Client: Which surface of the target does this nanobody cover? The target is a RelA/SpoT domain-containing protein from the Parcubacteria group.

Target sequence: MLHSNKRKEVYDAKNPHTLYRNRIQCSINILANEIRAIAEKISHNPQVTPRVKNIEALRRKMRFYKTHNVSRINDVYGIRVLVASVSEVYAILERITKAFHGYLEHDYIANPKTRPNDPALEGKVLRLLQFIAYRNGVPFEIQITTYEFHAMNELLHEAYHKRKYDGLE

Starting nanobody: QVQLVESGGGLVQAGGSLRLSCAASGFSISSFVMYWYRQAPGKEREWVAAINKNGNSAEYADSVKGRFTISRDNAKNTVYLQMNSLKPEDTAVYYCYVVLRGAYWGQGTQVTVSA

Computed backbone of the complex, before any changes:
């Protein structure tokens, strides 16, 4: 039986993909600070959290695309912005569209994402904005939503993730 | 009052072309990134194209790259979408979109591409 992904990441510290991921993590922290500065002009208590896809998921994507270039994978790097209200979400988005080269991929606040063909997820919707930004040719995803929507989104994600793990036993 | 009005949709045979217009009122588009989206029946609304405020940089969804061109005329407060080499898969309601302090959508214009 395969060991957990956590052990693979630890034992692969000298792996070229791990080194590349660590370099990108430093860059994403810098970008998160830029986005936090924008959000603080609009919101009193923004929560801005950088994240990077784990090393095993990154390897899977690189093999699938037959690529040596991580920058061809749009969802490797993300920054989540949480604020108190939808009006703050859109005010921050407006500043993001002016400050970063990129495009708004999805407005799931105006048009929430549903999964009508999955009974376990019936009535649950995803509510967030997804903006794809670029820095030095490297894409990263900026997610913007409210604390309330984020709590609901996390319940949906846990339900989906649990089913996926149960299927992989 | 912010308003976006799309026009130029219609029925066209595969391989044909259409040009959509989005006339904006209640604000000047010159300060904002402008977007086109589309929604086919039973599908999610999806991003198609974006153009920066001065018109010198545009981005496109992979499904339309090389066939569609977004442009703007800030003096006429209007955004365009030139659609060439149309396919049946391009059949959708096309929406103009802007972010000010909220999301503003046009009413949409229907594009139907027959085989």
């Amino acid at each position: 039986m395969l060991h957990s992904n956590k052990r693979k990441e630890v034992y692969d510290a000298k792996n070229p993909h791990t080194l590349y991921r660590n370099r990108i993590q430093c860059s994403i922290n810098i970008l998160a600070n830029e986005i936090r500065a924008i959000a603080e002009k609009i919101s009193h208590n923004p929560q801005v959290t950088p994240r990077v896809k784990n090393i095993e998921a990154l390897r899977r994507k690189m093999r699938f695309y037959k690529t040596h270039n991580v920058s061809r994978i749009n969802d490797v790097y993300g920054i989540r912005v949480l604020v108190a209200s939808v009006s703050e979400v859109y005010a921050i988005l407006e500043r993001i569209t002016k400050a970063f080269h990129g495009y708004l991929e999805h407005d799931y606040i105006a048009n929430p994402k549903t999964r009508p063909n999955d009974p376990a997820l019936e009535g649950k919707v995803l509510r967030l904005l997804q903006f794809i930004a670029y820095r030095n040719g490297v894409p990263f995803e900026i997610q913007i939503t409210t604390y309330e929507f984020h709590a609901m989104n996390e319940l949906l994600h846990e339900a989906y993730h649990k089913r996926k793990y149960d299927g992989l036993e | 009052q912010v308003q976006l009005v799309e026009s130029g949709g219609g029925l066209v045979q595969a391989g044909g072309s259409l040009r959509l217009s989005c006339a904006a009122s209640g604000f000047s588009i010159s300060s904002f990134v402008m977007y086109w989206y589309r929604q086919a029946p039973g599908k999610e609304r999806e991003w198609v194209a974006a153009i920066n405020k001065n018109g010198n940089s545009a981005e496109y969804a992979d499904s339309v790259k090389g066939r569609f061109t977004i442009s703007r005329d800030n003096a006429k407060n209007t955004v365009y979408l030139q659609m060439n080499s149309l396919k049946p898969e391009d059949t959708a309601v096309y929406y103009c979109y802007v972010v000010l302090r909220g999301a503003y959508w046009g009413q949409g214009t229907q594009v139907t591409v027959s085989a």

Consultant: It covers a helix carrying the target's Tyr90, Leu93, Glu94, Thr97 and Lys98, the neighboring strand from Gly102 to Asp107, and loop residues such as His101 and Tyr108. Numbering is sequential along each chain, not by an antibody scheme. All structures and binding outcomes here are computed estimates, and none has been measured. Each mutant is compared with the reference, the best design so far.

Client: What does Y97H+V99M in CDR3 do?

Consultant: It is predicted to weaken binding greatly. In the reference, binder Tyr97 lies against target Leu104 and hydrogen-bonds to Asp107, while binder Val99 rests on the helix at Leu93 and Glu94. The mutant has no reliable pose. The shorter histidine may not reach Asp107, but either swap could be responsible.

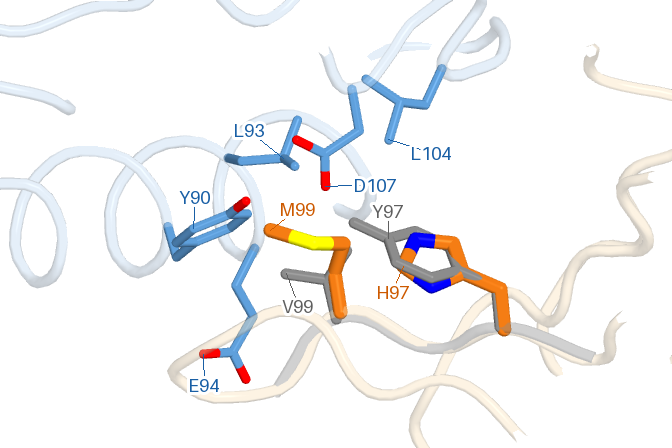
Y97H+V99M laid onto the reference pose, with old side chains gray, new ones orange and target Tyr90, Leu93, Glu94, Leu104 and Asp107 blue. Throughout, dashed lines are the polar contacts of just the one model drawn; a bond that most other predictions lack is treated as absent in the text.

Client: And R101K+A103M, also in CDR3?

Consultant: This mutant is predicted to bind more weakly. Binder Arg101 only grazes target Tyr90 and Glu94, whereas binder Ala103 sits against Tyr90. The new placement is uncertain. Since lysine keeps the charge, crowding by methionine is a plausible cause, though unproven.

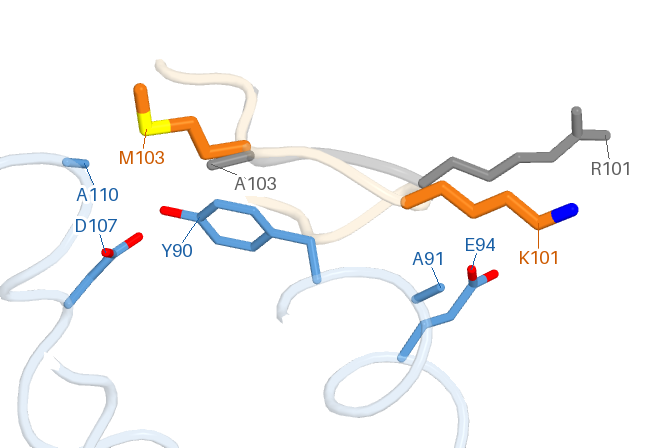
R101K+A103M near target Tyr90, Glu94 and Asp107.

Client: How does Y35S+L100Q fare?

Consultant: Weaker binding is predicted. Binder Tyr35, in CDR1, packs against target Tyr103 and Leu104, and the small serine keeps no consistent contact. Binder position 100 skims target Glu94 as either leucine or glutamine. Binder Glu59 gains contact with Tyr103, but that apparently cannot replace the lost ring.

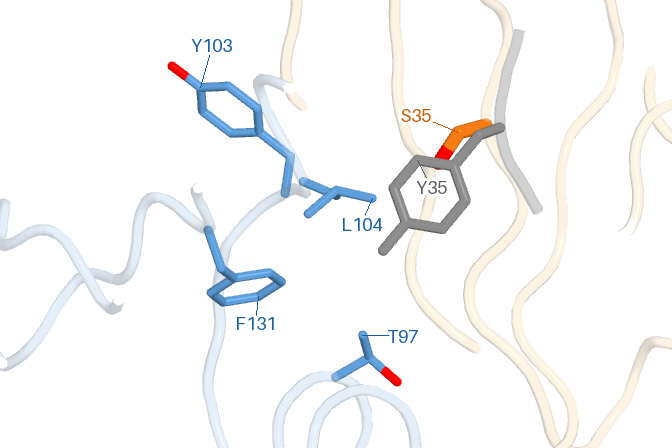
Y35S with target Thr97, Tyr103, Leu104 and Phe131.

Client: What about E59N+L100N?

Consultant: The pair is predicted to weaken binding, and the nanobody settles in a different pose. Binder Glu59, in CDR2, rests on target His101 and hydrogen-bonds to it, whereas Asn59 merely brushes Ile109 and Ala110. Binder position 100 moves from the fringe of target Glu94 to that of Gly102, Tyr103 and Leu104. With the whole binder displaced, neither swap can be singled out.

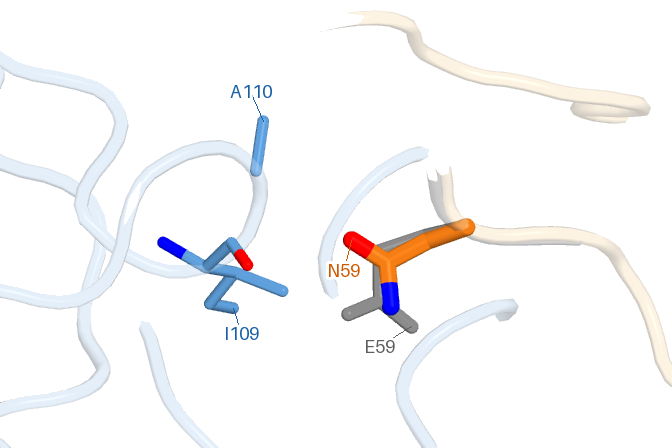
E59N near target Ile109 and Ala110, with the old binder laid onto the new pose.

Client: What happens with Y35I+L100P?

Consultant: Predicted binding is much weaker, and no dependable pose emerges. Isoleucine is hydrophobic but lacks the flat ring that binder Tyr35 presents to target Tyr103 and Leu104. Binder Leu100 has little contact to lose, though proline could distort the CDR3 backbone.

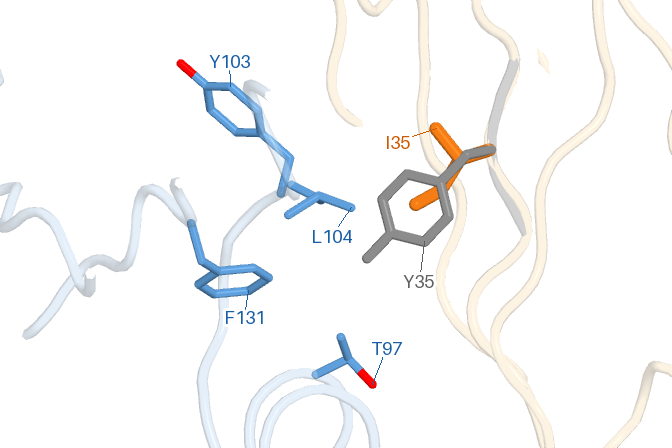
Y35I laid onto the reference pose, with target Thr97, Tyr103, Leu104 and Phe131.

Client: How about F32R+Y35L+S57L?

Consultant: These swaps are predicted to weaken binding sharply. Binder Phe32, in CDR1, lies against target Glu94 and Lys98, while binder Ser57, in CDR2, just reaches His101. The mutant cannot be placed with confidence. I suspect the loss of two aromatic rings, one facing the helix and one the strand.

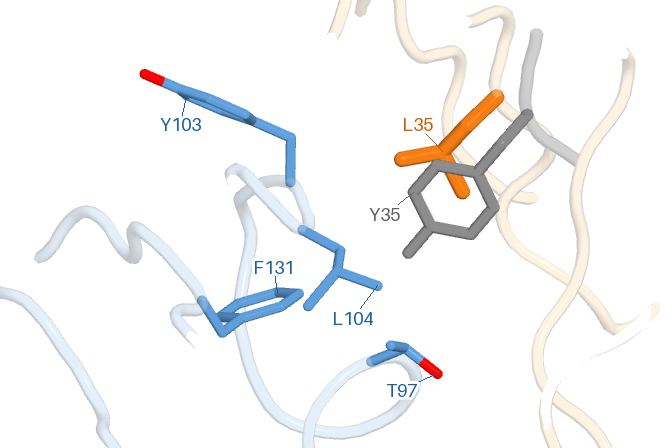
Y35L beside target Thr97, Tyr103, Leu104 and Phe131.

Client: And S31A+Y35A+S57T?

Consultant: It is predicted to bind far more weakly, with no trustworthy pose. Binder Ser31 and Ser57 have only glancing contact with target Lys98 and His101, respectively, and their swaps are mild. Cutting binder Tyr35 down to a methyl group is the likelier cause, since it would leave a gap over the strand.

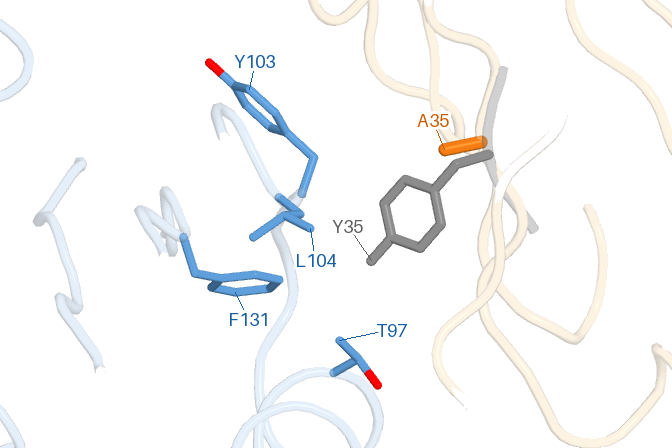
Y35A with target Thr97, Tyr103, Leu104 and Phe131.

Client: What comes of V99Y+R101F?

Consultant: A large weakening of binding is predicted, and the pose is unresolved. Tyrosine brings a ring and a polar hydroxyl to where binder Val99 meets target Leu93 and Glu94. Phenylalanine removes binder Arg101's positive charge near that same glutamate. Either might be costly, and the contacts do not say which.

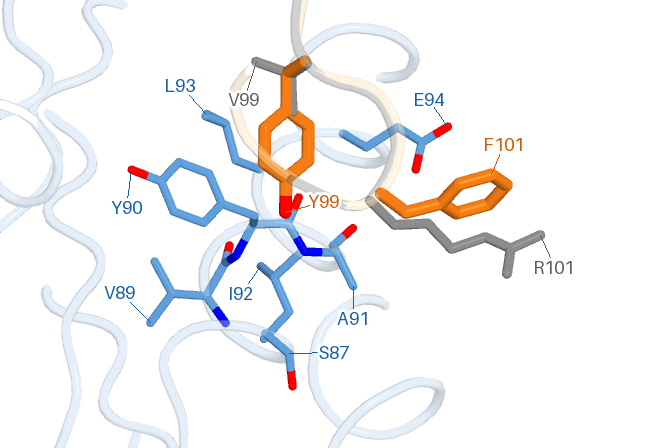
V99Y+R101F laid onto the reference pose, near target Tyr90, Leu93 and Glu94.

Client: Where does Y35F+S57T+A103D land?

Consultant: It is predicted to bind much more weakly and finds no convincing pose. Binder position 35 keeps its ring but loses its hydroxyl, and position 57 changes only modestly. Aspartate puts a charge where binder Ala103 meets target Tyr90, which could be hard to accommodate.

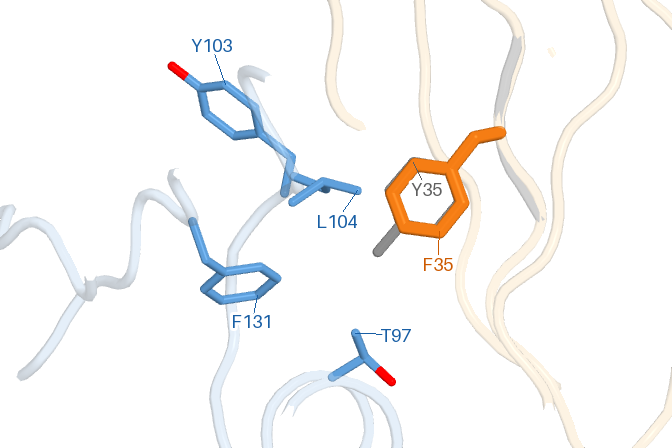
Y35F laid onto the reference pose, with target Thr97, Tyr103, Leu104 and Phe131.

Client: What does V33Q+G102N do?

Consultant: It is predicted to strengthen binding, and becomes the reference. Binder Val33, in CDR1, hardly reaches target Thr97, but the longer glutamine hydrogen-bonds to the backbone of target Gly102. Binder position 102, in CDR3, only grazes Tyr90 before and after.

Elsewhere, binder Tyr35 gains a hydrogen bond to the target's Leu104 backbone, binder Glu59 picks up Tyr103, and binder Val99 trades Glu94 for Tyr90. Amides and hydroxyls suit a strand's free backbone groups, so those bonds plausibly explain the gain, although neither swap appears alone.

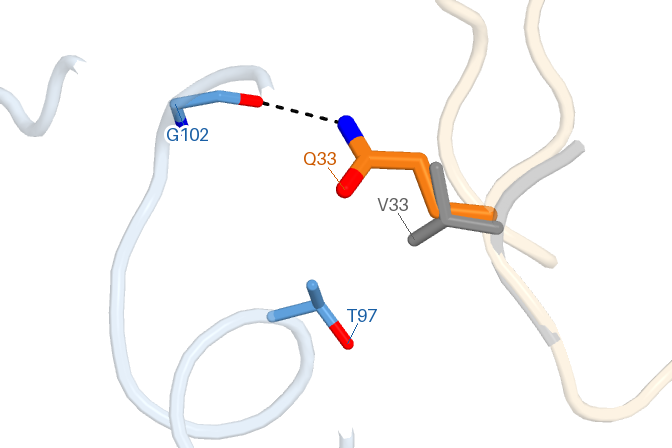
V33Q with target Thr97 and Gly102.

Client: On that reference, what about F32A+A50M+A103K?

Consultant: Binding is predicted to weaken greatly, and the placement becomes unreliable. F32A strips away the ring lying on target Glu94. The other swaps put long side chains where binder Ala50, in CDR2, skims target Tyr103 and binder Ala103 meets Tyr90. Lost packing and crowding could both contribute.

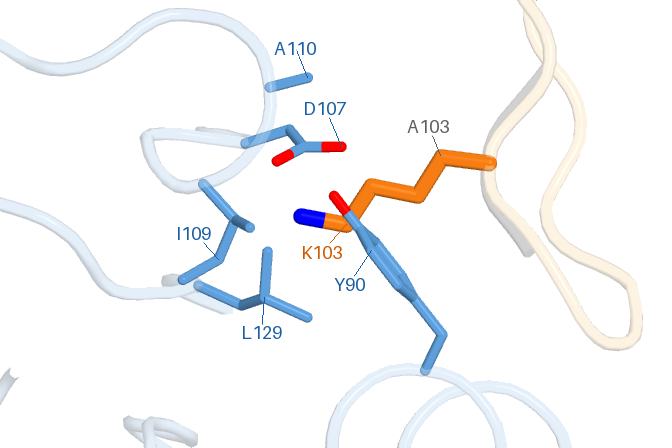
A103K laid onto the reference pose, near target Tyr90, Asp107 and Ile109.

Client: And V99I+L100G+N102L?

Consultant: The prediction is far weaker binding, without a credible pose. Binder Val99 packs against target Tyr90 and Leu93, while binder Leu100 and Asn102 lightly touch the helix. Isoleucine is a conservative swap and glycine might loosen CDR3, but the contacts alone do not explain so large a loss.

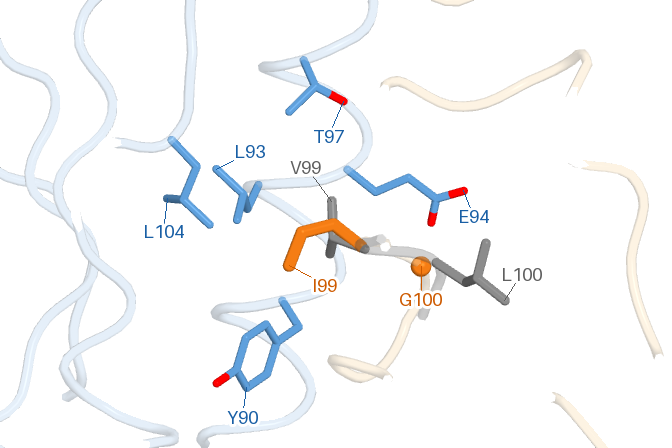
V99I+L100G with target Tyr90, Leu93, Glu94, Thr97 and Leu104.

Client: How does S31N+Y35F compare?

Consultant: It is predicted to bind more weakly. Binder Asn31 brushes target Lys98 just as serine does. Binder Phe35 keeps contact with target Tyr103 but loses both the packing on Leu104 and the bond to its backbone, suggesting that the tyrosine hydroxyl matters. Binder Trp47 also loses target Glu105, Glu59 loses Tyr103, and Val99 shifts from Tyr90 back to Glu94.

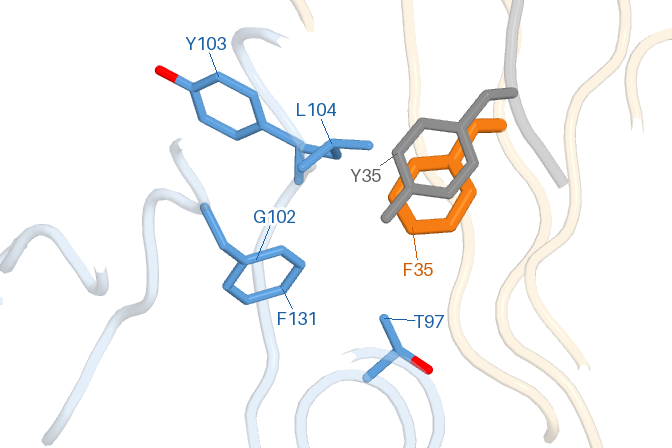
Y35F with target Thr97, Gly102, Tyr103, Leu104 and Phe131.

Client: What is the result for Y35N+E59I?

Consultant: Together they are predicted to weaken binding severely, leaving the pose undetermined. Asparagine is polar but probably too short to reproduce binder Tyr35's packing and its bond to target Leu104. Binder Glu59 touches target His101 and Tyr103, and isoleucine cannot supply its hydrogen bond to the histidine.

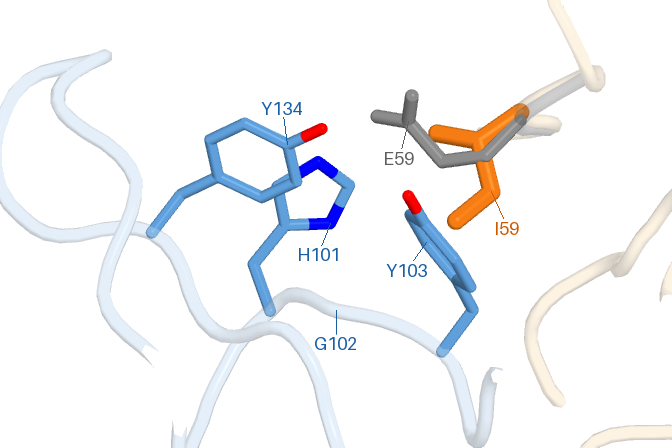
E59I laid onto the reference pose, with target His101, Gly102, Tyr103 and Tyr134.

Client: What about S31D+F32L+Y97H?

Consultant: This one is predicted to bind far more weakly, with no secure placement. Aspartate at binder position 31 might attract target Lys98, but nothing here shows a benefit. Meanwhile leucine replaces the ring on target Glu94, and histidine replaces the tyrosine spanning Leu104 and Asp107. Both mutants containing Y97H fare poorly, though each carries other swaps.

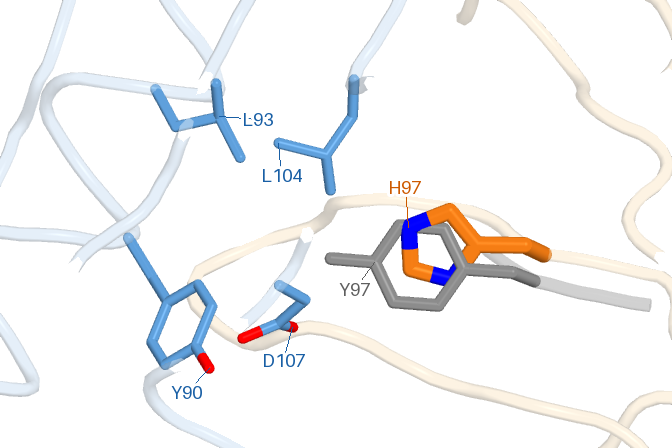
Y97H with target Tyr90, Leu93, Leu104 and Asp107.

Client: And K53W+S57Y+V99F?

Consultant: It is predicted to bind more tightly, so it becomes the reference. Binder Lys53, in CDR2, has no lasting contact, whereas tryptophan lies against target Lys98 and removes a like charge. Binder Tyr57 covers target His101 and Gly102, where serine scarcely reaches the histidine. Binder Phe99 keeps valine's contacts with target Tyr90 and Leu93 and adds Glu94, Thr97 and Leu104, bridging helix and strand.

The backbone of binder Ser31 also gains a hydrogen bond to Lys98, while binder Glu59 loses its hold on His101. Broader aromatic packing probably outweighs that loss, but no single swap can take the credit. The earlier V99Y mutant differs in its hydroxyl, its partner swap and its reference, so it does not rule out a ring here.

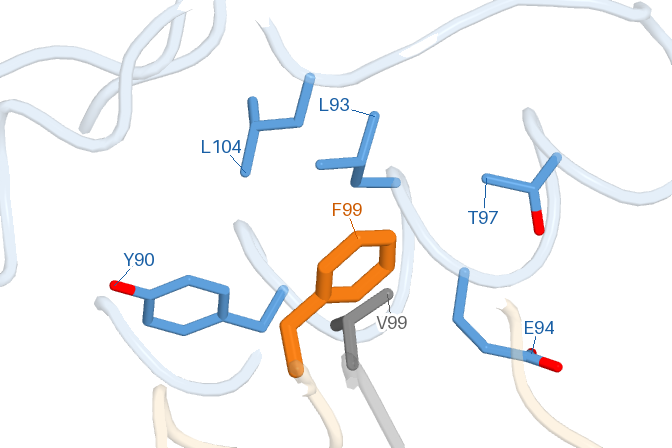
V99F with target Tyr90, Leu93, Glu94, Thr97 and Leu104.

Client: Which design is best overall?

Consultant: The one carrying V33Q+K53W+S57Y+V99F+G102N. It is predicted to bind much more tightly than the starting nanobody, with moderate confidence in the modelled interface.

Final sequence: QVQLVESGGGLVQAGGSLRLSCAASGFSISSFQMYWYRQAPGKEREWVAAINWNGNYAEYADSVKGRFTISRDNAKNTVYLQMNSLKPEDTAVYYCYVFLRNAYWGQGTQVTVSA

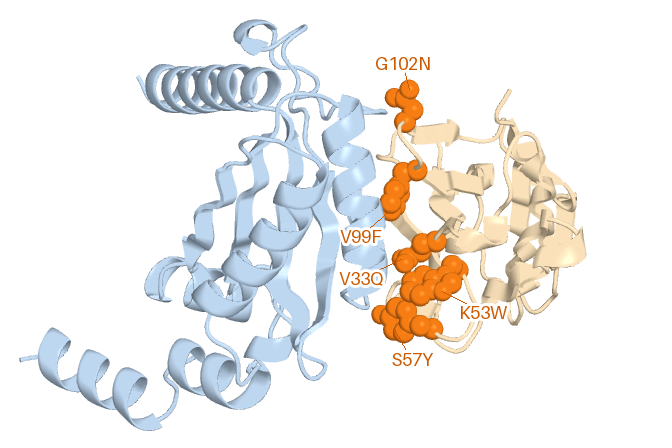
The final complex, with the target pale blue, the binder pale orange and side chains that differ from the start as orange spheres.

Client: What does this target want from a binder?

Consultant: Along the target's strand, the predictions favor polar groups that reach the backbone: binder Gln33 to Gly102, and binder Tyr35 and framework Tyr37 to Leu104. Binder Tyr97 adds a bond to target Asp107. In the framework, Trp47 covers target Tyr103 and Glu105, while Glu44 hydrogen-bonds to His106 and Tyr108 and forms a salt bridge with Lys113, though no mutant probes the framework.

Over the helix and adjoining loop, they favor aromatic rings: binder Phe99 between helix and strand, Phe32 on target Glu94, Trp53 on Lys98 and Tyr57 on His101. Binder position 103 appears best kept small against target Tyr90.

They argue against replacing binder Tyr35, even with phenylalanine, and against removing the ring at 32, putting histidine at 97, or adding bulk or charge at 103. Every mutant altering binder Glu59 or Leu100 is also predicted to bind more weakly. Because the swaps always come in groups, these preferences remain inferences.